# Nanobody mutations at the surface of the UPF0102 protein DCZ12_08750

The surface covered by the nanobody comprised one face of a helix, the neighbouring strands and loops, and the C-terminal tail of the target, the UPF0102 protein DCZ12_08750 from a Gammaproteobacteria bacterium. Its centre was hydrophobic, with glutamines and charged residues around the rim.

Target sequence: MLKAKTTTIGKQAEKVALHYLTQQGLTLESQNFHSRWGEIDLIMRDHNATLIFVEVRSRKKSRYGNAASSVNITKQQKLIKTALVYLQKFKSPPNTRFDVIAIDHHTGDDLNAHIQWIQNAFESQG

Starting nanobody (VHH): DVQLVESGGGLVQAGGSLRVSCAASGRTSSIFIMGWFRQAPGKEREFVAAIMARRGITYYADSVKGRFTISRDSAKNTVYLQMNSLKPEDTAVYYCAAFVFVRSPGGRDSVLKLYWGQGTQVTVSS

Predicted structure:
Amino acid sequence: MLKAKTTTIGKQAEKVALHYLTQQGLTLESQNFHSRWGEIDLIMRDHNATLIFVEVRSRKKSRYGNAASSVNITKQQKLIKTALVYLQKFKSPPNTRFDVIAIDHHTGDDLNAHIQWIQNAFESQG
Amino acid sequence: DVQLVESGGGLVQAGGSLRVSCAASGRTSSIFIMGWFRQAPGKEREFVAAIMARRGITYYADSVKGRFTISRDSAKNTVYLQMNSLKPEDTAVYYCAAFVFVRSPGGRDSVLKLYWGQGTQVTVSS
């Protein structure tokens, strides 16, 4: 009960991201996939059957940073490990991609949320 | 395409050491991550270790951390898994895996494709 507020905010951000990605033509494959190393917020498919592992980030916009800031190395490692777990069940695994949905909120107003879709967010890190 | 060939598996007594190798050939310049999974009889394939090709950052499953070391020889496009302090629970087929950036259908975007080797048997006797 006391943690419902934090869970509600996190679920709202995922709903916003899912709606946005669906409008962009992606379909939901899995949501909140867990492994012992971490969790993937959304797993989407495009029309070419590419699996897209999505990290949803939501931050109050400030001078110190925003939601579009790069995912730190530790979080990237957890996402990669969890994606590898998800993929190991396929006899012939599909192509994959790691994306970030960054949702920045202006002070006190969710209606002014800015959504940035960062495709291939990890490509430069390899 | 990328081809992966494992070698170095065998029978070893508990407490012993073994090194397995995975040689990559083909379009190896686009390899993002190489690593190892293992599968014991009747169990699902599980993550063991991985290394980022360019950055050299390593990842380990908790069950092998401190006992196993992954390394890469970029000149030979070969990844090694040094397995020390082996336990009977480490008995499995060890599969080499690579995430490789490839162009998506349509040629505009890059995606990660997962390639698997044929596996090499490691048996740890007590």

Every statement about binding is a prediction from a modelled interface, with structures and outcomes both computed rather than measured. Numbering runs sequentially along each chain and follows no antibody scheme. In each round a script mutated the parent, meaning the best design so far. Target residues are identified as such, and all others belong to the nanobody.

## CDR2 at the helix and tail, CDR3 at the strands

Round 1 introduced M52R in CDR2, where the methionine had rested against the target's terminal G126. The modelled interface improved greatly, and the variant became the parent. R52 hydrogen-bonded to target Q76 and the backbone of target G126, although R54 and R55 lost their backbone bonds to that terminal residue. Arginine probably suited the site because its long chain and polar tip could bridge helix and tail.

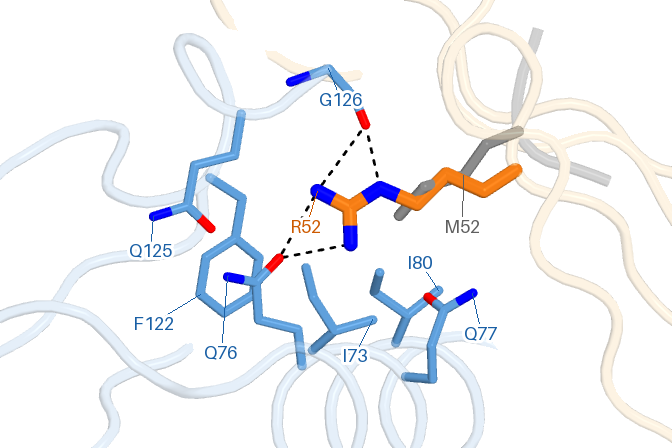
M52R near target Q76, Q77 and G126, with the old side chain gray, the new one orange and target residues blue. Only one of the repeated predictions is pictured each time, with dashes for its possible hydrogen bonds; some don't hold up in repeat predictions, and the text doesn't count them.

Round 2 combined F99N and L112D in CDR3. F99 had covered target L84 and L87, while L112 had touched target F98 and paired its backbone with target T96. The variant ranked far lower and was dropped. It could not be placed reliably on the target, so its contacts were unknown. Putting polar groups against a hydrophobic patch was the likely problem, but neither mutation was tested alone.

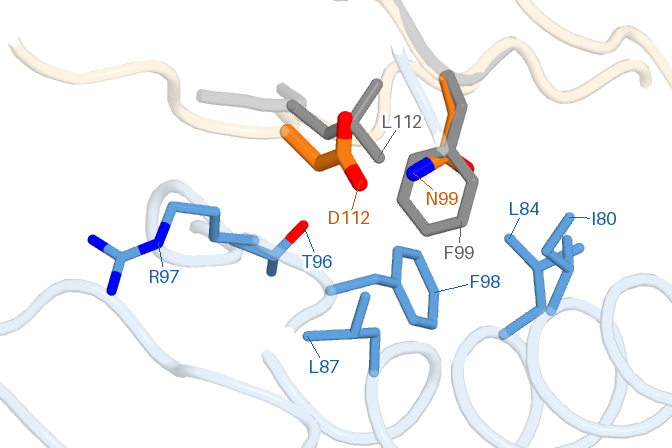
F99N and L112D laid onto the parent's pose, near target L84, L87, T96 and F98.

In round 3, R52T replaced the arginine that bonded to target Q76 and G126. This was predicted to be highly damaging, and R52 stayed. Threonine made no lasting target contact, and I33 lost touch with target I80. Although polar, threonine was presumably too short to span the gap.

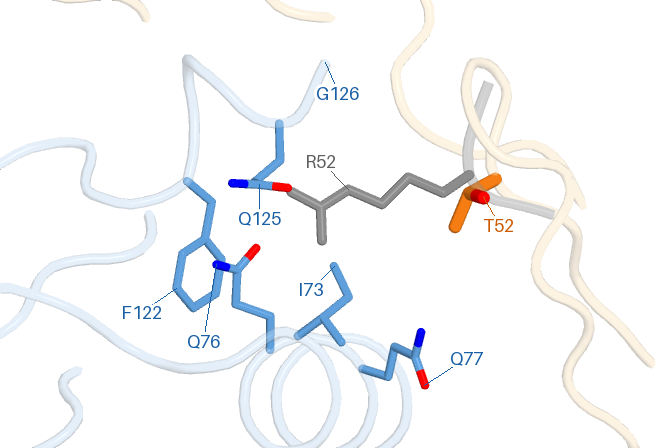
R52T beside target Q76, Q77 and G126.

Round 4 paired R55L in CDR2 with F101Y in CDR3. R55 had leaned on target I73 and bonded to the backbone of target Q125, and F101 had lain against target E123. The pair ranked higher, and both mutations were carried forward. L55 only grazed the target, while Y101 kept the phenylalanine's contact. Elsewhere, F32 reached target F98 and D62 hydrogen-bonded to target W37. Contacts at the mutated positions did not explain the gain.

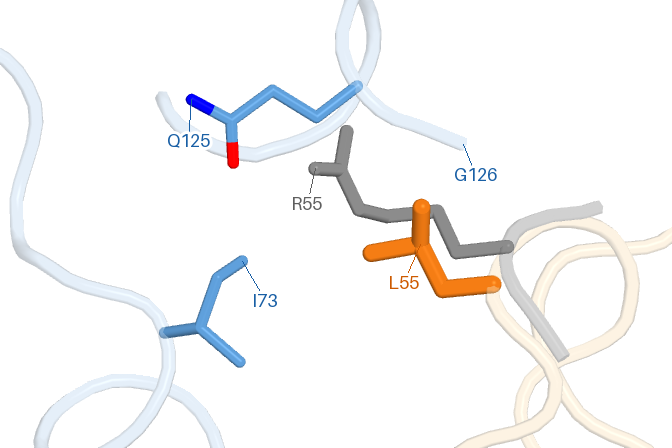
R55L near target I73, Q125 and G126.

## The hydrophobic centre and its borders

Round 5 tested A50E in CDR2, at an alanine that had just brushed target L84. The modelled interface deteriorated, so alanine was retained. The glutamate only skimmed target Q77 and I80, and nearby contacts shifted, with framework F47 leaving target L84 and Q88. A larger, charged side chain without a partner probably fitted poorly beside the hydrophobic helix face.

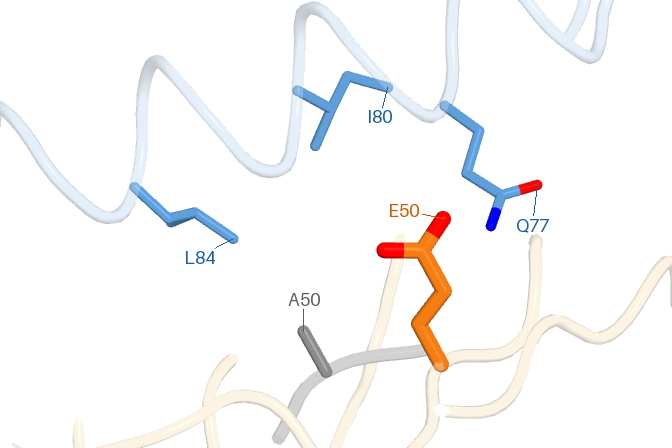
A50E facing target Q77, I80 and L84.

Round 6 brought together F32V in CDR1 and V111E in CDR3. F32 had nestled among target I80, F98, F122 and G126, and V111 had touched target N95. The combination was predicted to destabilize the complex severely and was discarded. No dependable binding pose emerged. Removing the ring may have left a cavity, and the new charge may have added a cost, but their effects could not be separated.

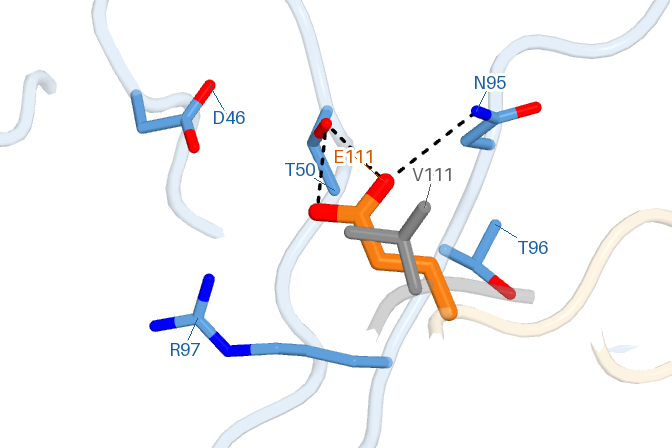
V111E near target D46, T50, N95 and R97.

The mutations in round 7 were T58S, at a CDR2 position with no persistent target contact, and S110R, at a CDR3 position whose backbone bonded to target N120. They were predicted to be tolerated without benefit, and the parent stood. S58 remained unengaged, while R110 kept the backbone bond and added a salt bridge to target E123. That ion pair may have barely repaid the cost of drawing its charges out of water.

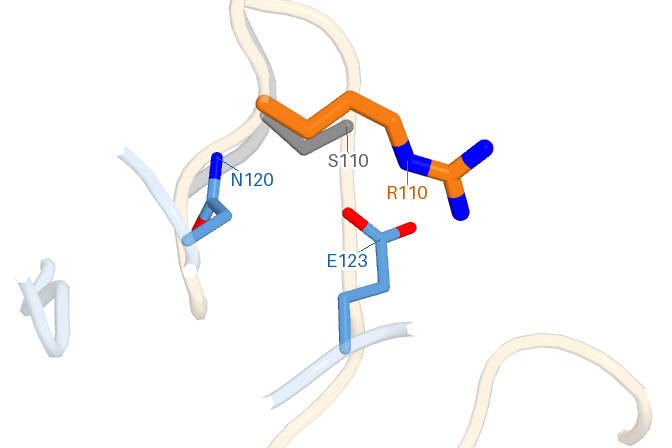
S110R beside target N120 and E123.

Round 8 made Y59W in CDR2, where tyrosine had lain across target Q77, I80 and K81. The mutation was predicted to be advantageous and entered the parent. W59 covered target I80, K81 and L84. Around it, F47 moved from target L84 to target W37, and R52 gained a hydrogen bond to target Q77. The larger indole likely matched the hydrophobic part of the helix better.

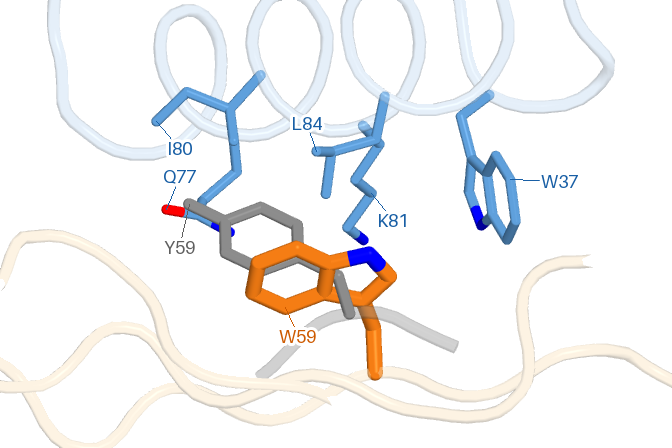
Y59W against target Q77, I80, K81 and L84.

In round 9, F32Y added a hydroxyl to the CDR1 ring that now touched target I80 and G126. The ranking hardly moved, and F32 was kept. Tyrosine met the same target residues, which suggested that the ring did the work and the hydroxyl added little.

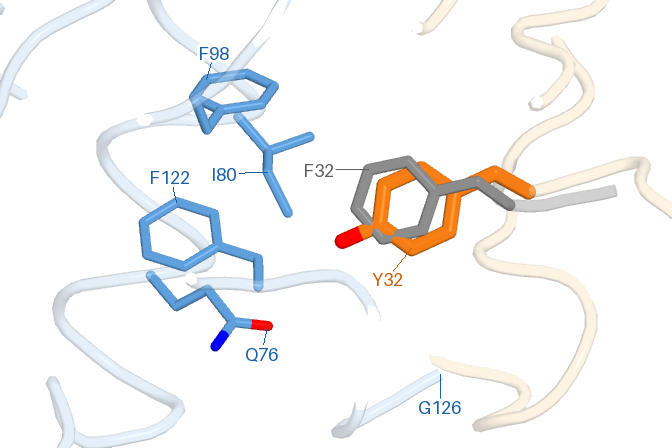
F32Y among target I80, F98, F122 and G126.

## CDR3 along the polar rim

Round 10 lengthened an acidic side chain with D109E. The aspartate had made only glancing contact with target Q119 and N120. The modelled interface was essentially unchanged, and the mutation was not adopted. Glutamate settled against target Q119, a contact apparently too peripheral to matter.

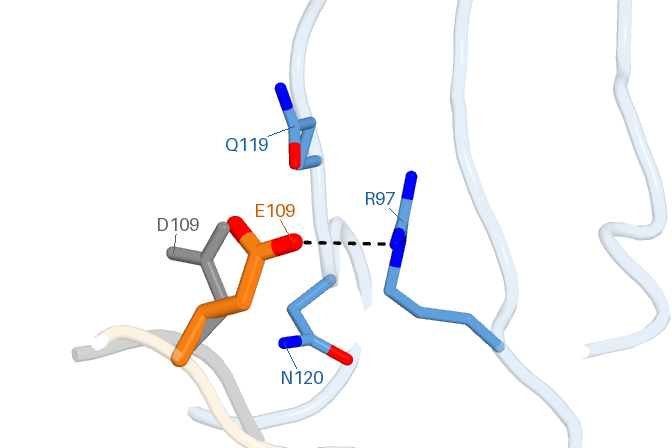
D109E near target R97, Q119 and N120.

Round 11 used Y101G to remove the ring lying against target E123. The variant ranked level with the parent, which remained in place. Glycine lost that contact, while I33 reached target L84, and K113 and W116 bonded to the target backbone at P93 and K91, respectively. Either the ring had contributed little or these additions compensated.

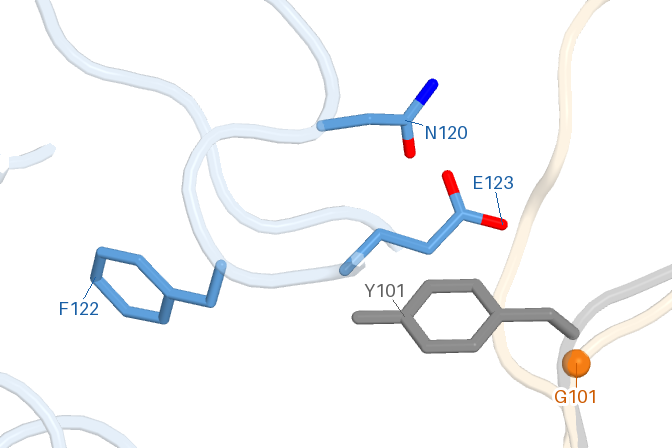
Y101G beside target N120, F122 and E123.

In round 12, D109G deleted the side chain that skirted target Q119 and N120. The change was predicted to be neutral and was not kept. G109 had no stable target contact. Together with round 10, this implied that the interface depended little on this side chain.

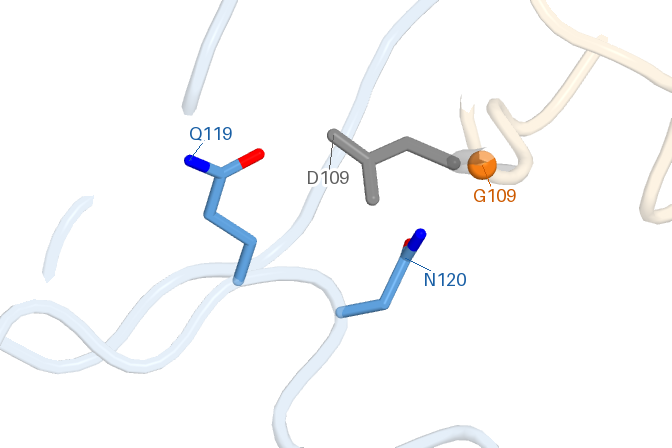
D109G near target Q119 and N120.

## The helix face, tail and strand edge

Round 13 combined the reversion W59Y with S110R. W59 had covered target I80, K81 and L84, and S110 had hydrogen-bonded to target N120 and E123. The pair ranked lower and was set aside. Y59 exchanged target L84 for target Q77, R52 lost its bond to that glutamine, and R110 again formed a salt bridge with target E123. Given rounds 7 and 8, losing tryptophan was the likelier cause.

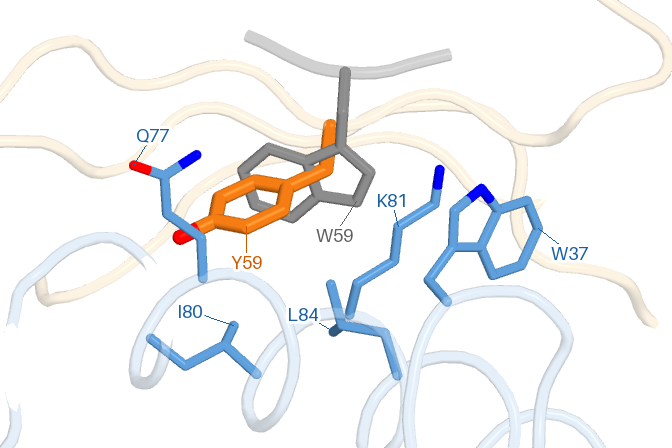
W59Y against target Q77, I80, K81 and L84.

Round 14 swapped two arginines for lysine: R54K in CDR2, which had touched target G126, and R103K in CDR3, which had no regular partner on the target. Predicted stability stayed about the same, and the parent was retained. K54 still met target G126, and K103 remained free. Neither site appeared to need arginine specifically.

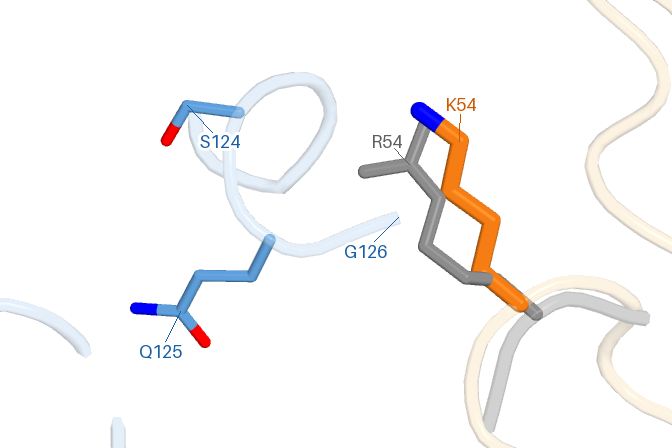
R54K beside target S124, Q125 and G126.

Round 15 introduced I57S in CDR2 and L112T in CDR3. I57 had rested on target Q77, and L112 had contacted target F98 while bonding to the backbone of target T96. The modelled interface deteriorated sharply, and both mutations were rejected. S57 hydrogen-bonded to target Q77, but R52 lost its contacts with target Q77 and I80. T112 kept the backbone pairing yet no longer reached target F98. New hydrogen bonds seemingly could not replace hydrophobic bulk, though the share of each mutation was unresolved.

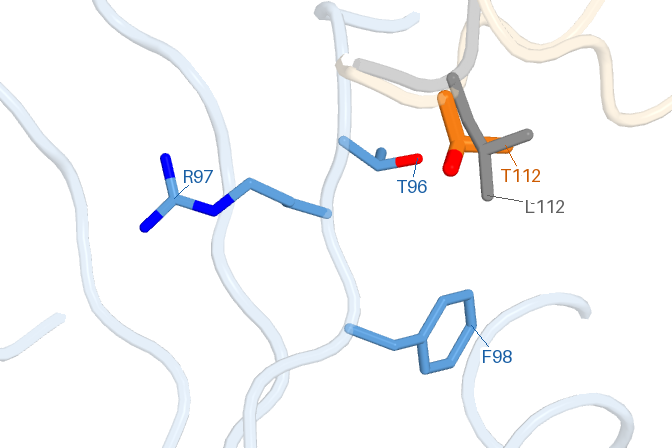
L112T alongside target T96, R97 and F98.

Round 16 tried L55V with F99Y. L55 had touched target I73 in this parent, and F99 had sat on target L84 and L87. The pair was predicted to be tolerated, with no gain, and was not carried forward. V55 made only faint contacts. Y99 held both leucines, reached target F98 and hydrogen-bonded to target T96. Keeping an aromatic ring probably preserved the central packing, though opposing effects could have cancelled.

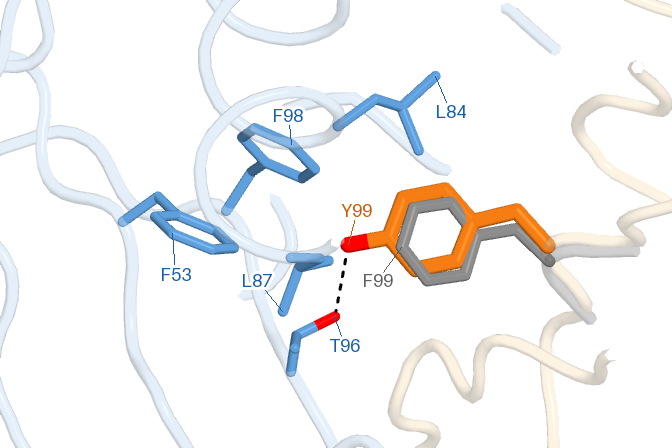
F99Y among target L84, L87, T96 and F98.

Round 17 joined F32Y to W59Y, altering the ring against target I80 and G126 and the ring against target I80, K81 and L84. This variant ranked far lower, leaving the parent unchanged. Y32 kept its contacts, but Y59 lost target L84, F47 lost target W37, and R52 lost its bond to target Q77. The drop exceeded that of round 13, hinting that F32Y was less acceptable without W59, although the contacts did not show why.

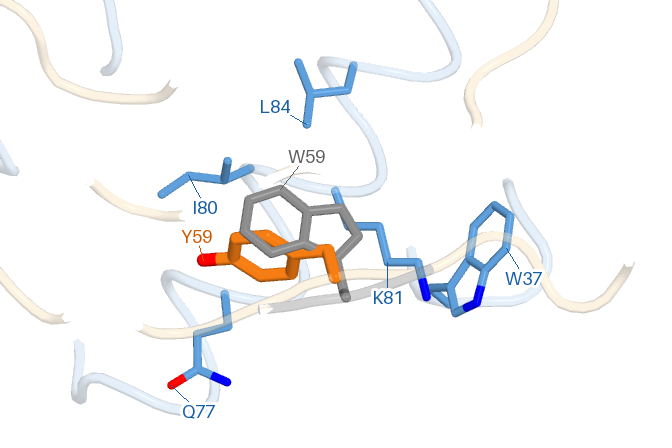
W59Y near target W37, Q77, I80, K81 and L84.

## CDR3 at the loop after the helix

Round 18 made V111S and L114Y, at residues that had touched target N95 and P93, respectively. The modelled interface neither improved nor deteriorated appreciably, and the parent was kept. S111 hydrogen-bonded to target N95, and Y114 stayed on target P93, while framework contacts with target W37 and Q88 were lost. This loop seemed able to accept varied uncharged partners.

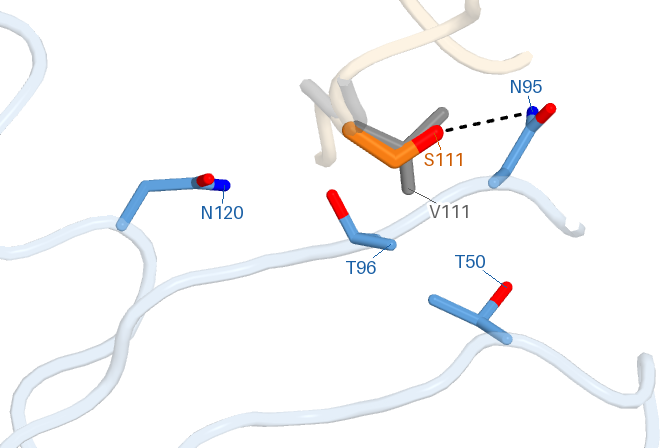
V111S near target T50, N95, T96 and N120.

## The whole interface

The best design was the parent established in round 8, carrying M52R, R55L, Y59W and F101Y. It ranked far higher than the starting nanobody, and its interface was predicted with confidence.

Final sequence: DVQLVESGGGLVQAGGSLRVSCAASGRTSSIFIMGWFRQAPGKEREFVAAIRARLGITWYADSVKGRFTISRDSAKNTVYLQMNSLKPEDTAVYYCAAFVYVRSPGGRDSVLKLYWGQGTQVTVSS

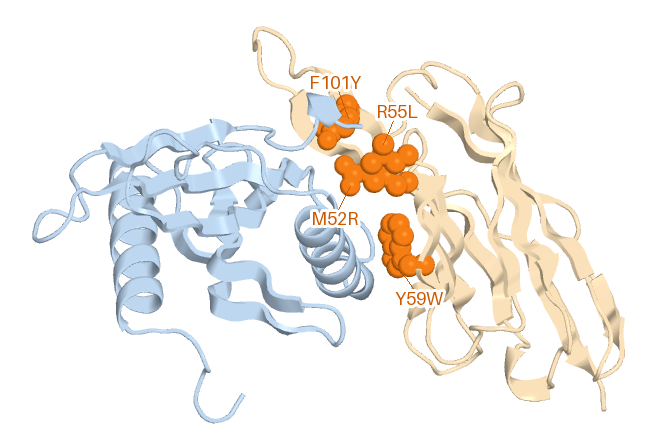
The final complex, with the target pale blue, the nanobody pale orange and side chains that differ from the start as orange spheres.

The predictions favored a binder that covered the target's hydrophobic I80, L84, L87 and F98 while reaching the polar groups beside them. The clearest preferences, each isolated by a single mutation, lay in CDR2. These were arginine at 52, linking target Q76 and Q77 to the tail, and tryptophan at 59, spread across the helix face.

Paired mutations gave less direct support for aromatic rings at nanobody positions 32 and 99, and for sizeable aliphatic side chains at 57 and 112, with the backbone of 112 paired to target T96. R55L and F101Y were predicted to help as a pair, but the ring at 101 later appeared dispensable. Nanobody positions 54, 58, 103, 109, 110 and 114 tolerated the substitutions tried.

The predictions argued against shortening R52, returning W59 to tyrosine, placing glutamate at nanobody position 50, or trading the central hydrophobic side chains for small or polar ones. An extra salt bridge or contact at the CDR3 rim brought no evident predicted gain.